Side chains at the interface of a minibinder and Klebsiella NPr

The surface covered by this binder lies on the Klebsiella phosphocarrier protein NPr, where helices and neighboring loops present a mix of hydrophobic and positively charged side chains. The binder is a helical miniprotein of 75 residues. Nothing was measured experimentally: all structures and binding effects are computational predictions.

Target sequence: MSYLQAYIRIRNPSGLHARPAAQLVKTVKALDFPVEIAHTRHPERFVNAGSLMKLLSLGVSRGDEIIVRLPAGKEVEMVNLQALINAGLGEYID

Starting binder sequence: PAKENLSKAEKKKDDEDLAQLLIGELAAYLKEMPAKIAKPFFKELKKIAKDVEEGKDPQDIVKKLEKLMKKIAAQ

Predicted starting complex, target first:
Amino acid sequence: MSYLQAYIRIRNPSGLHARPAAQLVKTVKALDFPVEIAHTRHPERFVNAGSLMKLLSLGVSRGDEIIVRLPAGKEVEMVNLQALINAGLGEYID
Amino acid sequence: PAKENLSKAEKKKDDEDLAQLLIGELAAYLKEMPAKIAKPFFKELKKIAKDVEEGKDPQDIVKKLEKLMKKIAAQ
């Protein structure tokens, strides 16, 4: 299985905390395919991005990078997901 | 316009929505844990859900839910 990967910096003031994480979970659960996320500090430890508790366990702080992974062929969905994350997942980003 | 007052109402509504989402996600997560481990966390979650029913401050409720999530993650 081939994957698309993208590195995305988290700019939320309190990192990927409960509020933005919940928004990400909601987005990912609407997709027909798995999305996985790792913290770049431990790039081999991917978790299912549809699990709120696993996302929060990554401990992503402001300024940290994540690796987002989805199946090959989902380029449009990757662009949309990157845009949503870069926009702050429902929080204001300066 | 009273932008600050509208923003306060929007934040309260947002925190109410977030609290409901977190309660649902935690309940679902706890159902997949062994019952003996999950039981005390369900008790805490039920107490927090009661705060919602009693109309307590949604921001405080979200903070309690975040603390509970950290306790569960330490399992």

In the starting model, the binder's first helix ran past NPr's Arg19, Ala22, Lys29, Leu52 and Met53, while its third helix met NPr's Ala18, Met53 and Leu56. Each step altered the running best, initially this design, and was compared with it.

The first step put valine in place of Leu26, which lay against NPr's Met53 from the first helix, and leucine in place of Ala73, which only grazed that methionine from the third. Computed binding went up sharply, and the pair became the running best. Val26 kept little contact, but Leu73 reached NPr's Met53, Leu56 and Ser57. Fuller coverage of this largely hydrophobic patch probably helped, although neither substitution was tested alone.

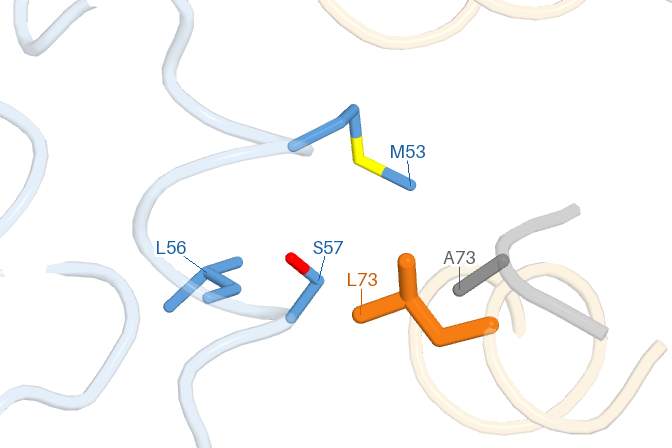
Leucine (new, orange) in place of Ala73 (old, gray), with the target's Met53, Leu56 and Ser57 in blue. Each close-up shows one of several predicted models, with close polar atoms joined by dashes; only those that persist from model to model count as bonds in the text.

Next came lysine in place of Asn5, a binder loop residue with no lasting contact with the target. Computed binding was essentially unchanged, and asparagine stayed. The lysine found no steady partner either, so its charge presumably had little to act on.

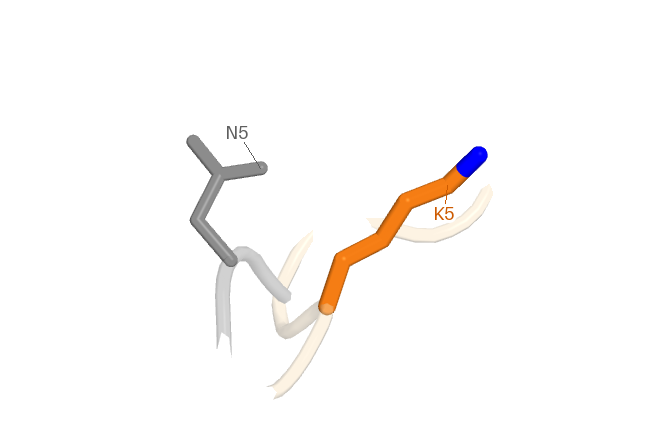
Lysine in place of Asn5, with no target residue near enough to show.

The third step combined phenylalanine in place of Glu25 with tryptophan in place of Met69. Glu25, on the first helix, had formed a salt bridge with NPr's Lys29, rested against NPr's Leu52 and hydrogen-bonded to that leucine's backbone. Met69, on the third, had touched NPr's Met53 and Leu56. The variant was predicted to bind far more weakly and was dropped. It could not be placed reliably on the target, so lost polar contacts and excess bulk remained only possible causes.

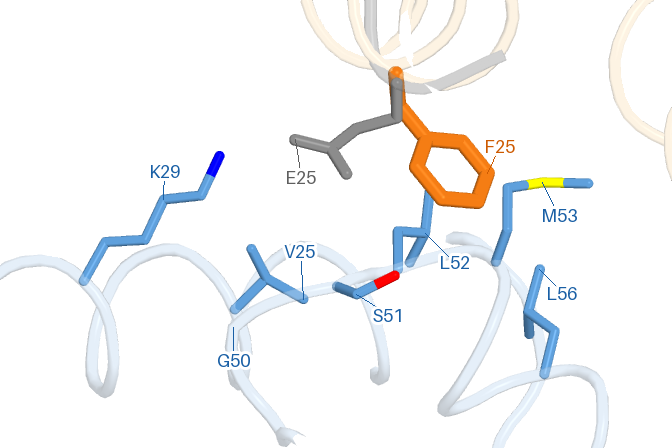
Phenylalanine in place of Glu25, overlaid on the earlier design's pose near NPr's Lys29 and Leu52.

Methionine in place of Glu25 then changed the partner of NPr's Lys29 and Leu52 on its own. Computed binding fell steeply, so glutamate remained. Methionine lay against the target's Ala22, Val25 and Leu52 but made neither the salt bridge nor the hydrogen bond. Hydrophobic contact apparently could not replace what a carboxylate supplied here.

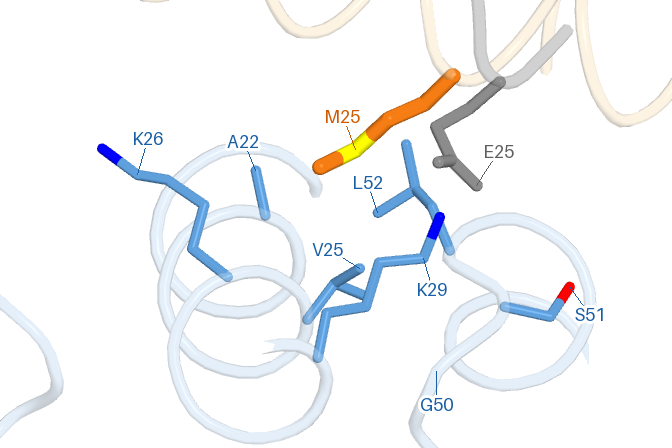
Methionine in place of Glu25, among NPr's Ala22, Val25, Lys29 and Leu52.

The fifth step put glutamine in place of Asp15, a first-helix residue salt-bridged to NPr's Arg19, and valine in place of Glu25, beside NPr's Lys29 and Leu52. Predicted binding was much weaker, and neither was kept. No dependable bound arrangement emerged. Removing acids that faced basic target residues was a plausible cause, but their separate shares were unknown.

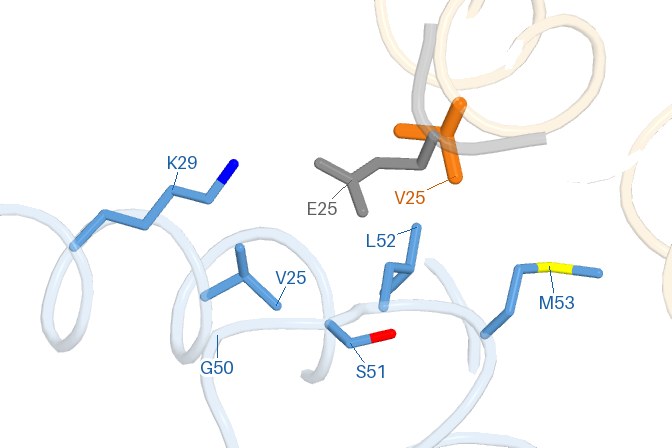
Valine in place of Glu25, with NPr's Val25, Lys29 and Leu52.

Arginine in place of Lys3 altered a binder loop position that had no steady hold on the target. Computed binding went up, making this the running best. Arg3 lay against NPr's Arg19 despite their like charges, and its backbone hydrogen-bonded to that of NPr's Gly90. The binder's Glu4 also gained contact with NPr's Tyr92, and the binder's Asp14 formed a salt bridge with the target's Arg19. These additions seemed to outweigh any repulsion between the arginines.

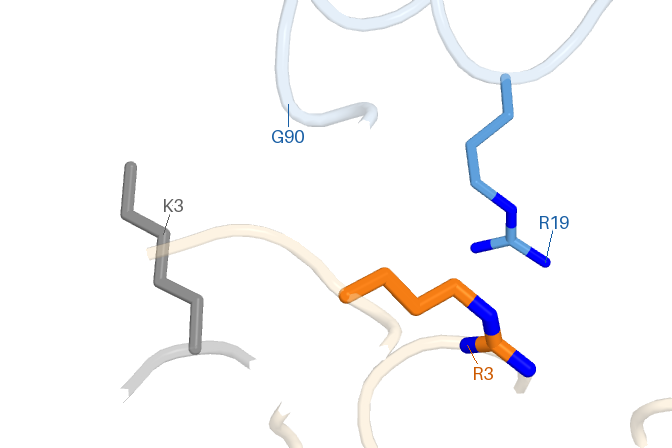
Arginine in place of Lys3, with the old binder overlaid on the new pose beside NPr's Arg19 and Gly90.

The seventh step paired valine in place of Leu18, which leaned on NPr's Arg19 from the first helix, with threonine in place of Leu73, which covered NPr's Met53, Leu56 and Ser57. A large drop in computed binding followed, and both leucines stayed. Val18 only brushed the target's Arg19 and Ala22, and Thr73 scarcely reached its Met53. Both side chains were probably too short to fill the space the leucines had occupied.

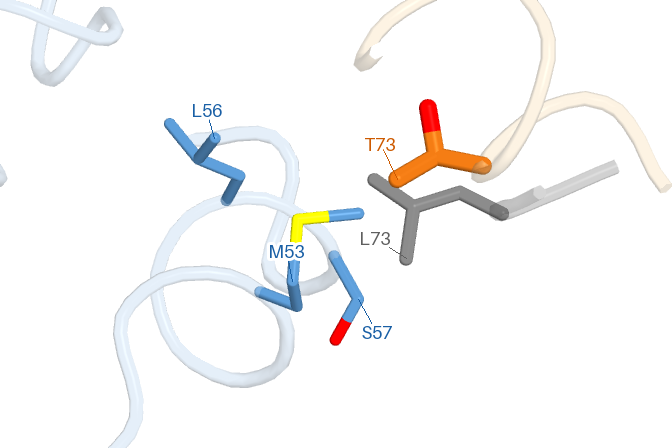
Threonine in place of Leu73, facing NPr's Met53, Leu56 and Ser57.

Tyrosine in place of Ala2, a loop residue touching NPr's Tyr92, came with valine in place of Ile72, a third-helix residue touching NPr's Met53. Computed binding held level, leaving the running best as it was. Tyr2 met the target's Glu91 as well as its Tyr92, and Val72 still reached the methionine. The added contact brought no evident net benefit.

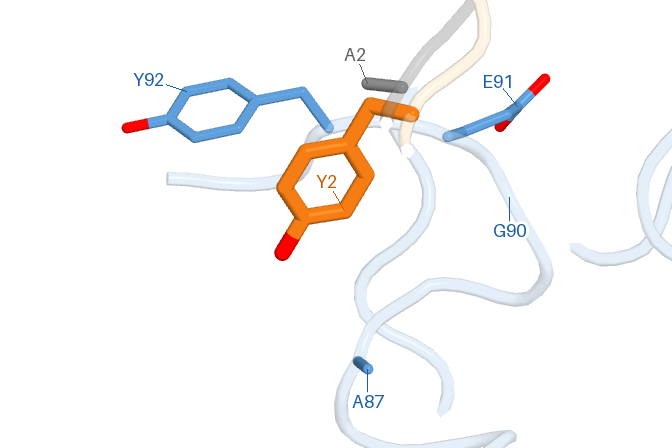
Tyrosine in place of Ala2, near NPr's Gly90, Glu91 and Tyr92.

The ninth step introduced aspartate in place of Glu25, the partner of NPr's Lys29 and Leu52, and proline in place of Ile72, next to NPr's Met53. This design was predicted to bind much more weakly and was set aside. Asp25 lost the salt bridge but kept the hydrogen bond and contact with NPr's Leu52, which the binder's Leu21 and Leu22 now also touched. Pro72 had no stable target contact. Proline lacks the backbone amide hydrogen that a helix uses, making it a likely culprit, though this pair could not establish that.

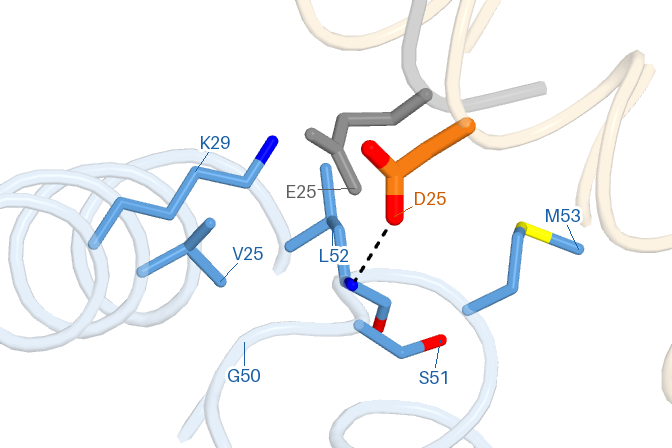
Aspartate in place of Glu25, beside NPr's Lys29, Leu52 and Met53.

Serine in place of Asp15, which paired with NPr's Arg19, was tried with phenylalanine in place of Leu73, which sat on NPr's Met53, Leu56 and Ser57. Computed binding went down, and the running best stood. Ser15 offered the arginine a hydrogen bond instead of a salt bridge, while Phe73 kept the leucine's partners. Elsewhere, the binder's Leu21 moved from NPr's Ala22 to its Leu52, the binder's Glu25 and Val26 settled against NPr's Met53, and Glu25 lost its salt bridge and hydrogen bond. Weaker polar anchoring may have explained the decline.

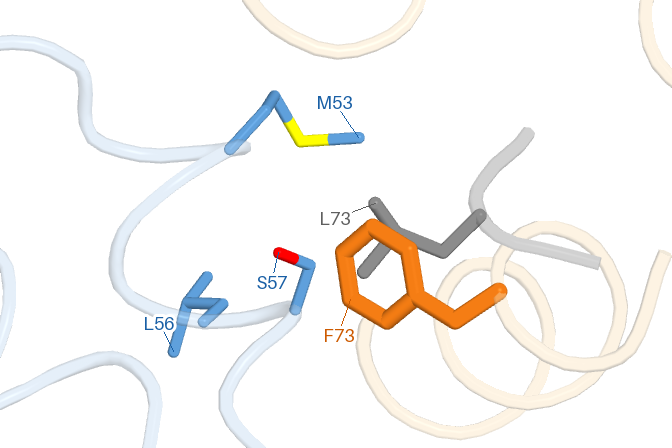
Phenylalanine in place of Leu73, with NPr's Met53, Leu56 and Ser57.

The eleventh step put leucine in place of Ala2, beside NPr's Tyr92, and phenylalanine in place of Leu21, which touched NPr's Ala22 and Lys26 from the first helix. The variant was predicted to bind more tightly, and both substitutions entered the running best. Leu2 contacted the target's Glu91 and Tyr92, while Phe21 spread across the target's Ala22, Val25, Lys26 and Lys29. A broad ring plausibly suited these small hydrophobic residues and the lysines' hydrocarbon stems, but either substitution could have contributed.

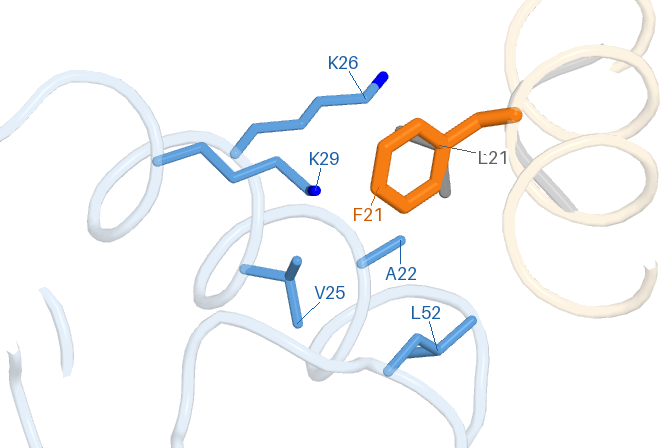
Phenylalanine in place of Leu21, among NPr's Ala22, Val25, Lys26 and Lys29.

Histidine in place of Tyr29, a first-helix neighbor of NPr's Met53, was combined with isoleucine in place of Leu73, over NPr's Met53, Leu56 and Ser57. Computed binding hardly moved, and neither was adopted. Both new residues kept their predecessors' partners, while the binder's Leu22 gained contact with NPr's Ala18 and the binder's Phe21 lost it with NPr's Lys29. Isoleucine probably offered about as much hydrophobic surface as leucine.

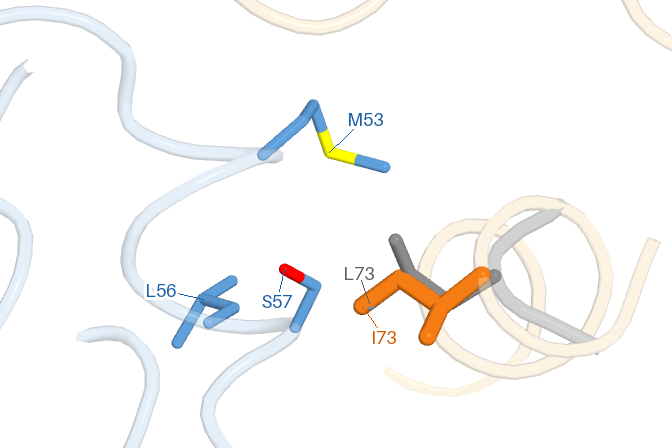
Isoleucine in place of Leu73, next to NPr's Met53, Leu56 and Ser57.

The thirteenth step used phenylalanine in place of Tyr29 and tryptophan in place of Ile72, where both old residues touched NPr's Met53. Predicted binding was about the same, so the running best carried on. Both rings still met the methionine, although the binder's Phe21 lost touch with NPr's Lys29 and the binder's Glu25 lost its hydrogen bond. The methionine appeared to tolerate neighbors of quite different sizes.

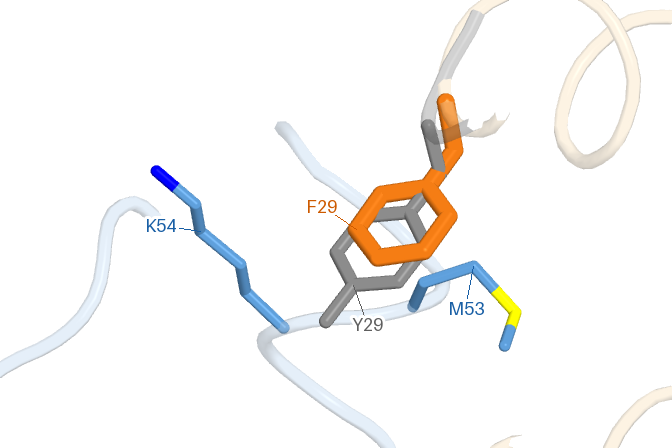
Phenylalanine in place of Tyr29, near NPr's Met53 and Lys54.

Aspartate in place of Glu66 shortened a third-helix side chain that rested on NPr's Ala18. There was no appreciable change in computed binding, and glutamate was retained. Asp66 hardly reached the alanine, suggesting that this contact contributed little.

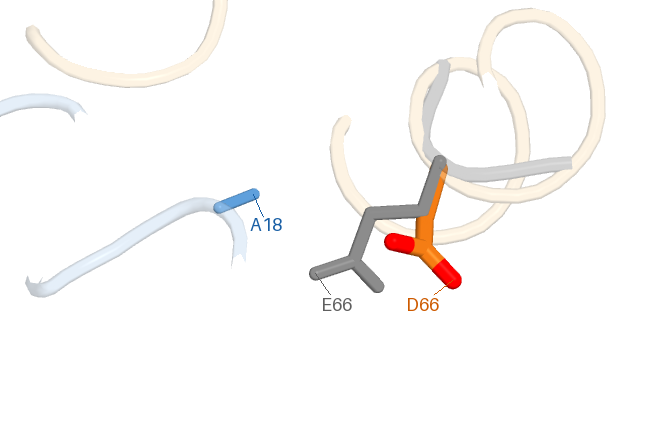
Aspartate in place of Glu66, beside NPr's Ala18.

The fifteenth step tested aspartate in place of Glu25 alone, at the position that bridged to NPr's Lys29 and bonded to the backbone of its Leu52. Computed binding stayed level, and the running best kept glutamate. Asp25 lacked the salt bridge but hydrogen-bonded to the backbones of NPr's Leu52 and Met53. The binder's Phe21 shifted from the target's lysine to its Leu52, joined by the binder's Leu22, and the binder's Val26 met the methionine. A carboxylate able to reach the backbone thus seemed sufficient, which cast further suspicion on proline in the ninth step.

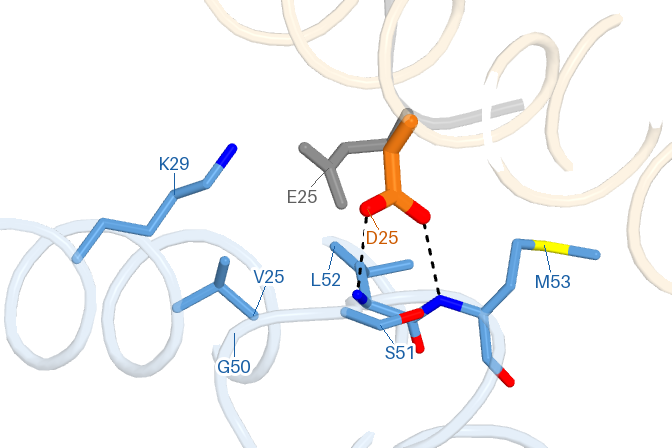
Aspartate in place of Glu25, with NPr's Lys29, Ser51, Leu52 and Met53.

Leucine in place of Ile72 moved the branch point of a side chain touching NPr's Met53. The variant was predicted to bind about equally well and was not carried forward. Leu72 kept the contact, consistent with a position fairly indifferent to exact hydrophobic shape.

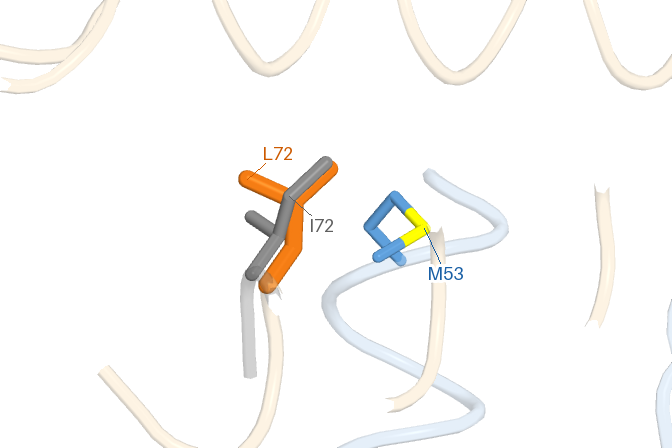
Leucine in place of Ile72, next to NPr's Met53.

Arginine in place of Leu22, a first-helix residue that lightly brushed NPr's Ala18 and Leu52, came with methionine in place of Ile72, against NPr's Met53. Computed binding went down greatly, and the pair was discarded. The complex was too uncertain for contacts to be read. Since position 72 had accepted several hydrophobic residues, a long, charged arginine in nonpolar surroundings was the likelier problem, though it was not isolated.

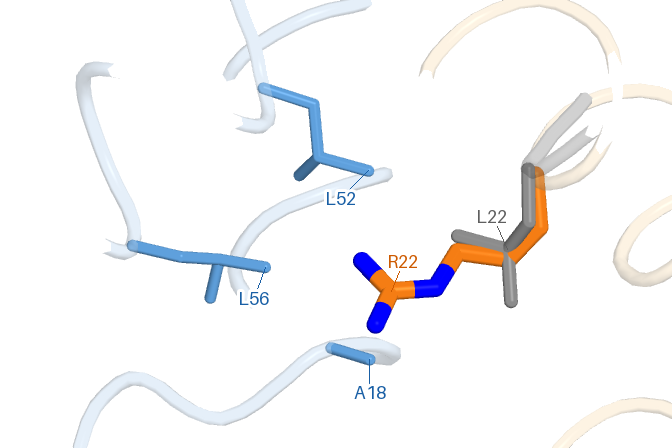
Arginine in place of Leu22, overlaid on the earlier design's pose near NPr's Ala18, Leu52 and Leu56.

The eighteenth step put alanine in place of Glu4, a loop residue against NPr's Tyr92, and histidine in place of Tyr29, against NPr's Met53. Computed binding was much as before, and neither was kept. Ala4 made no lasting contact, while His29 still met the methionine, suggesting that the glutamate's contact was dispensable.

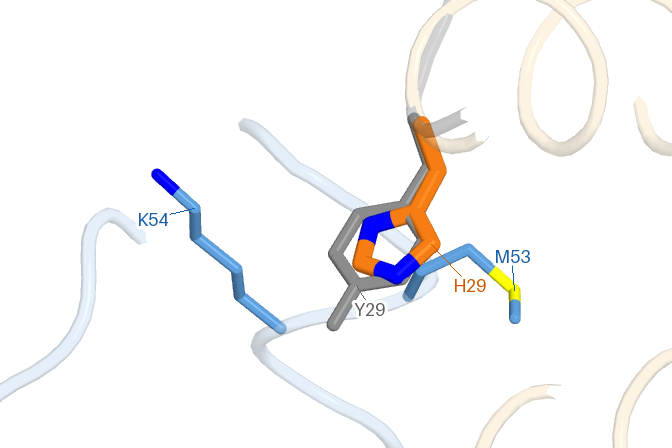
Histidine in place of Tyr29, beside NPr's Met53 and Lys54.

The best design overall came from the eleventh step and differed from the start by carrying Leu2, Arg3, Phe21, Val26 and Leu73. It was predicted to bind far more tightly than the starting design, with a confidently modelled interface.

Final binder sequence: PLRENLSKAEKKKDDEDLAQFLIGEVAAYLKEMPAKIAKPFFKELKKIAKDVEEGKDPQDIVKKLEKLMKKILAQ

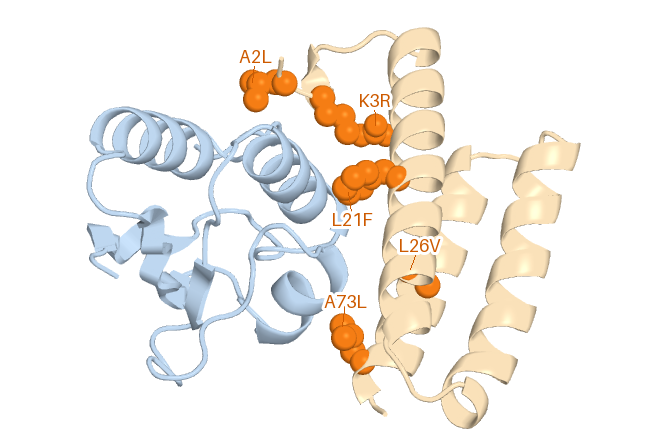
The whole final complex, with NPr in pale blue, the binder in pale orange and side chains that differ from the start as orange spheres.

Against this face of NPr, the predictions favored hydrophobic coverage held in position by acidic side chains. Binder position 25 called for glutamate or aspartate near the backbone of NPr's Leu52. Leucine or isoleucine at binder position 73, alongside Met69, covered the target's Met53 and Leu56, and phenylalanine at position 21 spanned the target helix from Ala22 to Lys29, though these preferences came from paired substitutions. Around NPr's Arg19, the favored arrangement was the binder's Asp14, Asp15 and Leu18, with Arg3 and Leu2 reaching the target loop from Gly90 to Tyr92. Binder positions 4, 5, 29, 66 and 72 allowed more latitude. The clearest thing to avoid was a hydrophobic residue at position 25. With less certainty, the predictions also argued against losing the acid at 15, short side chains at 18 and 73, arginine at 22, bulky rings at 69 and 73, and proline in the third helix.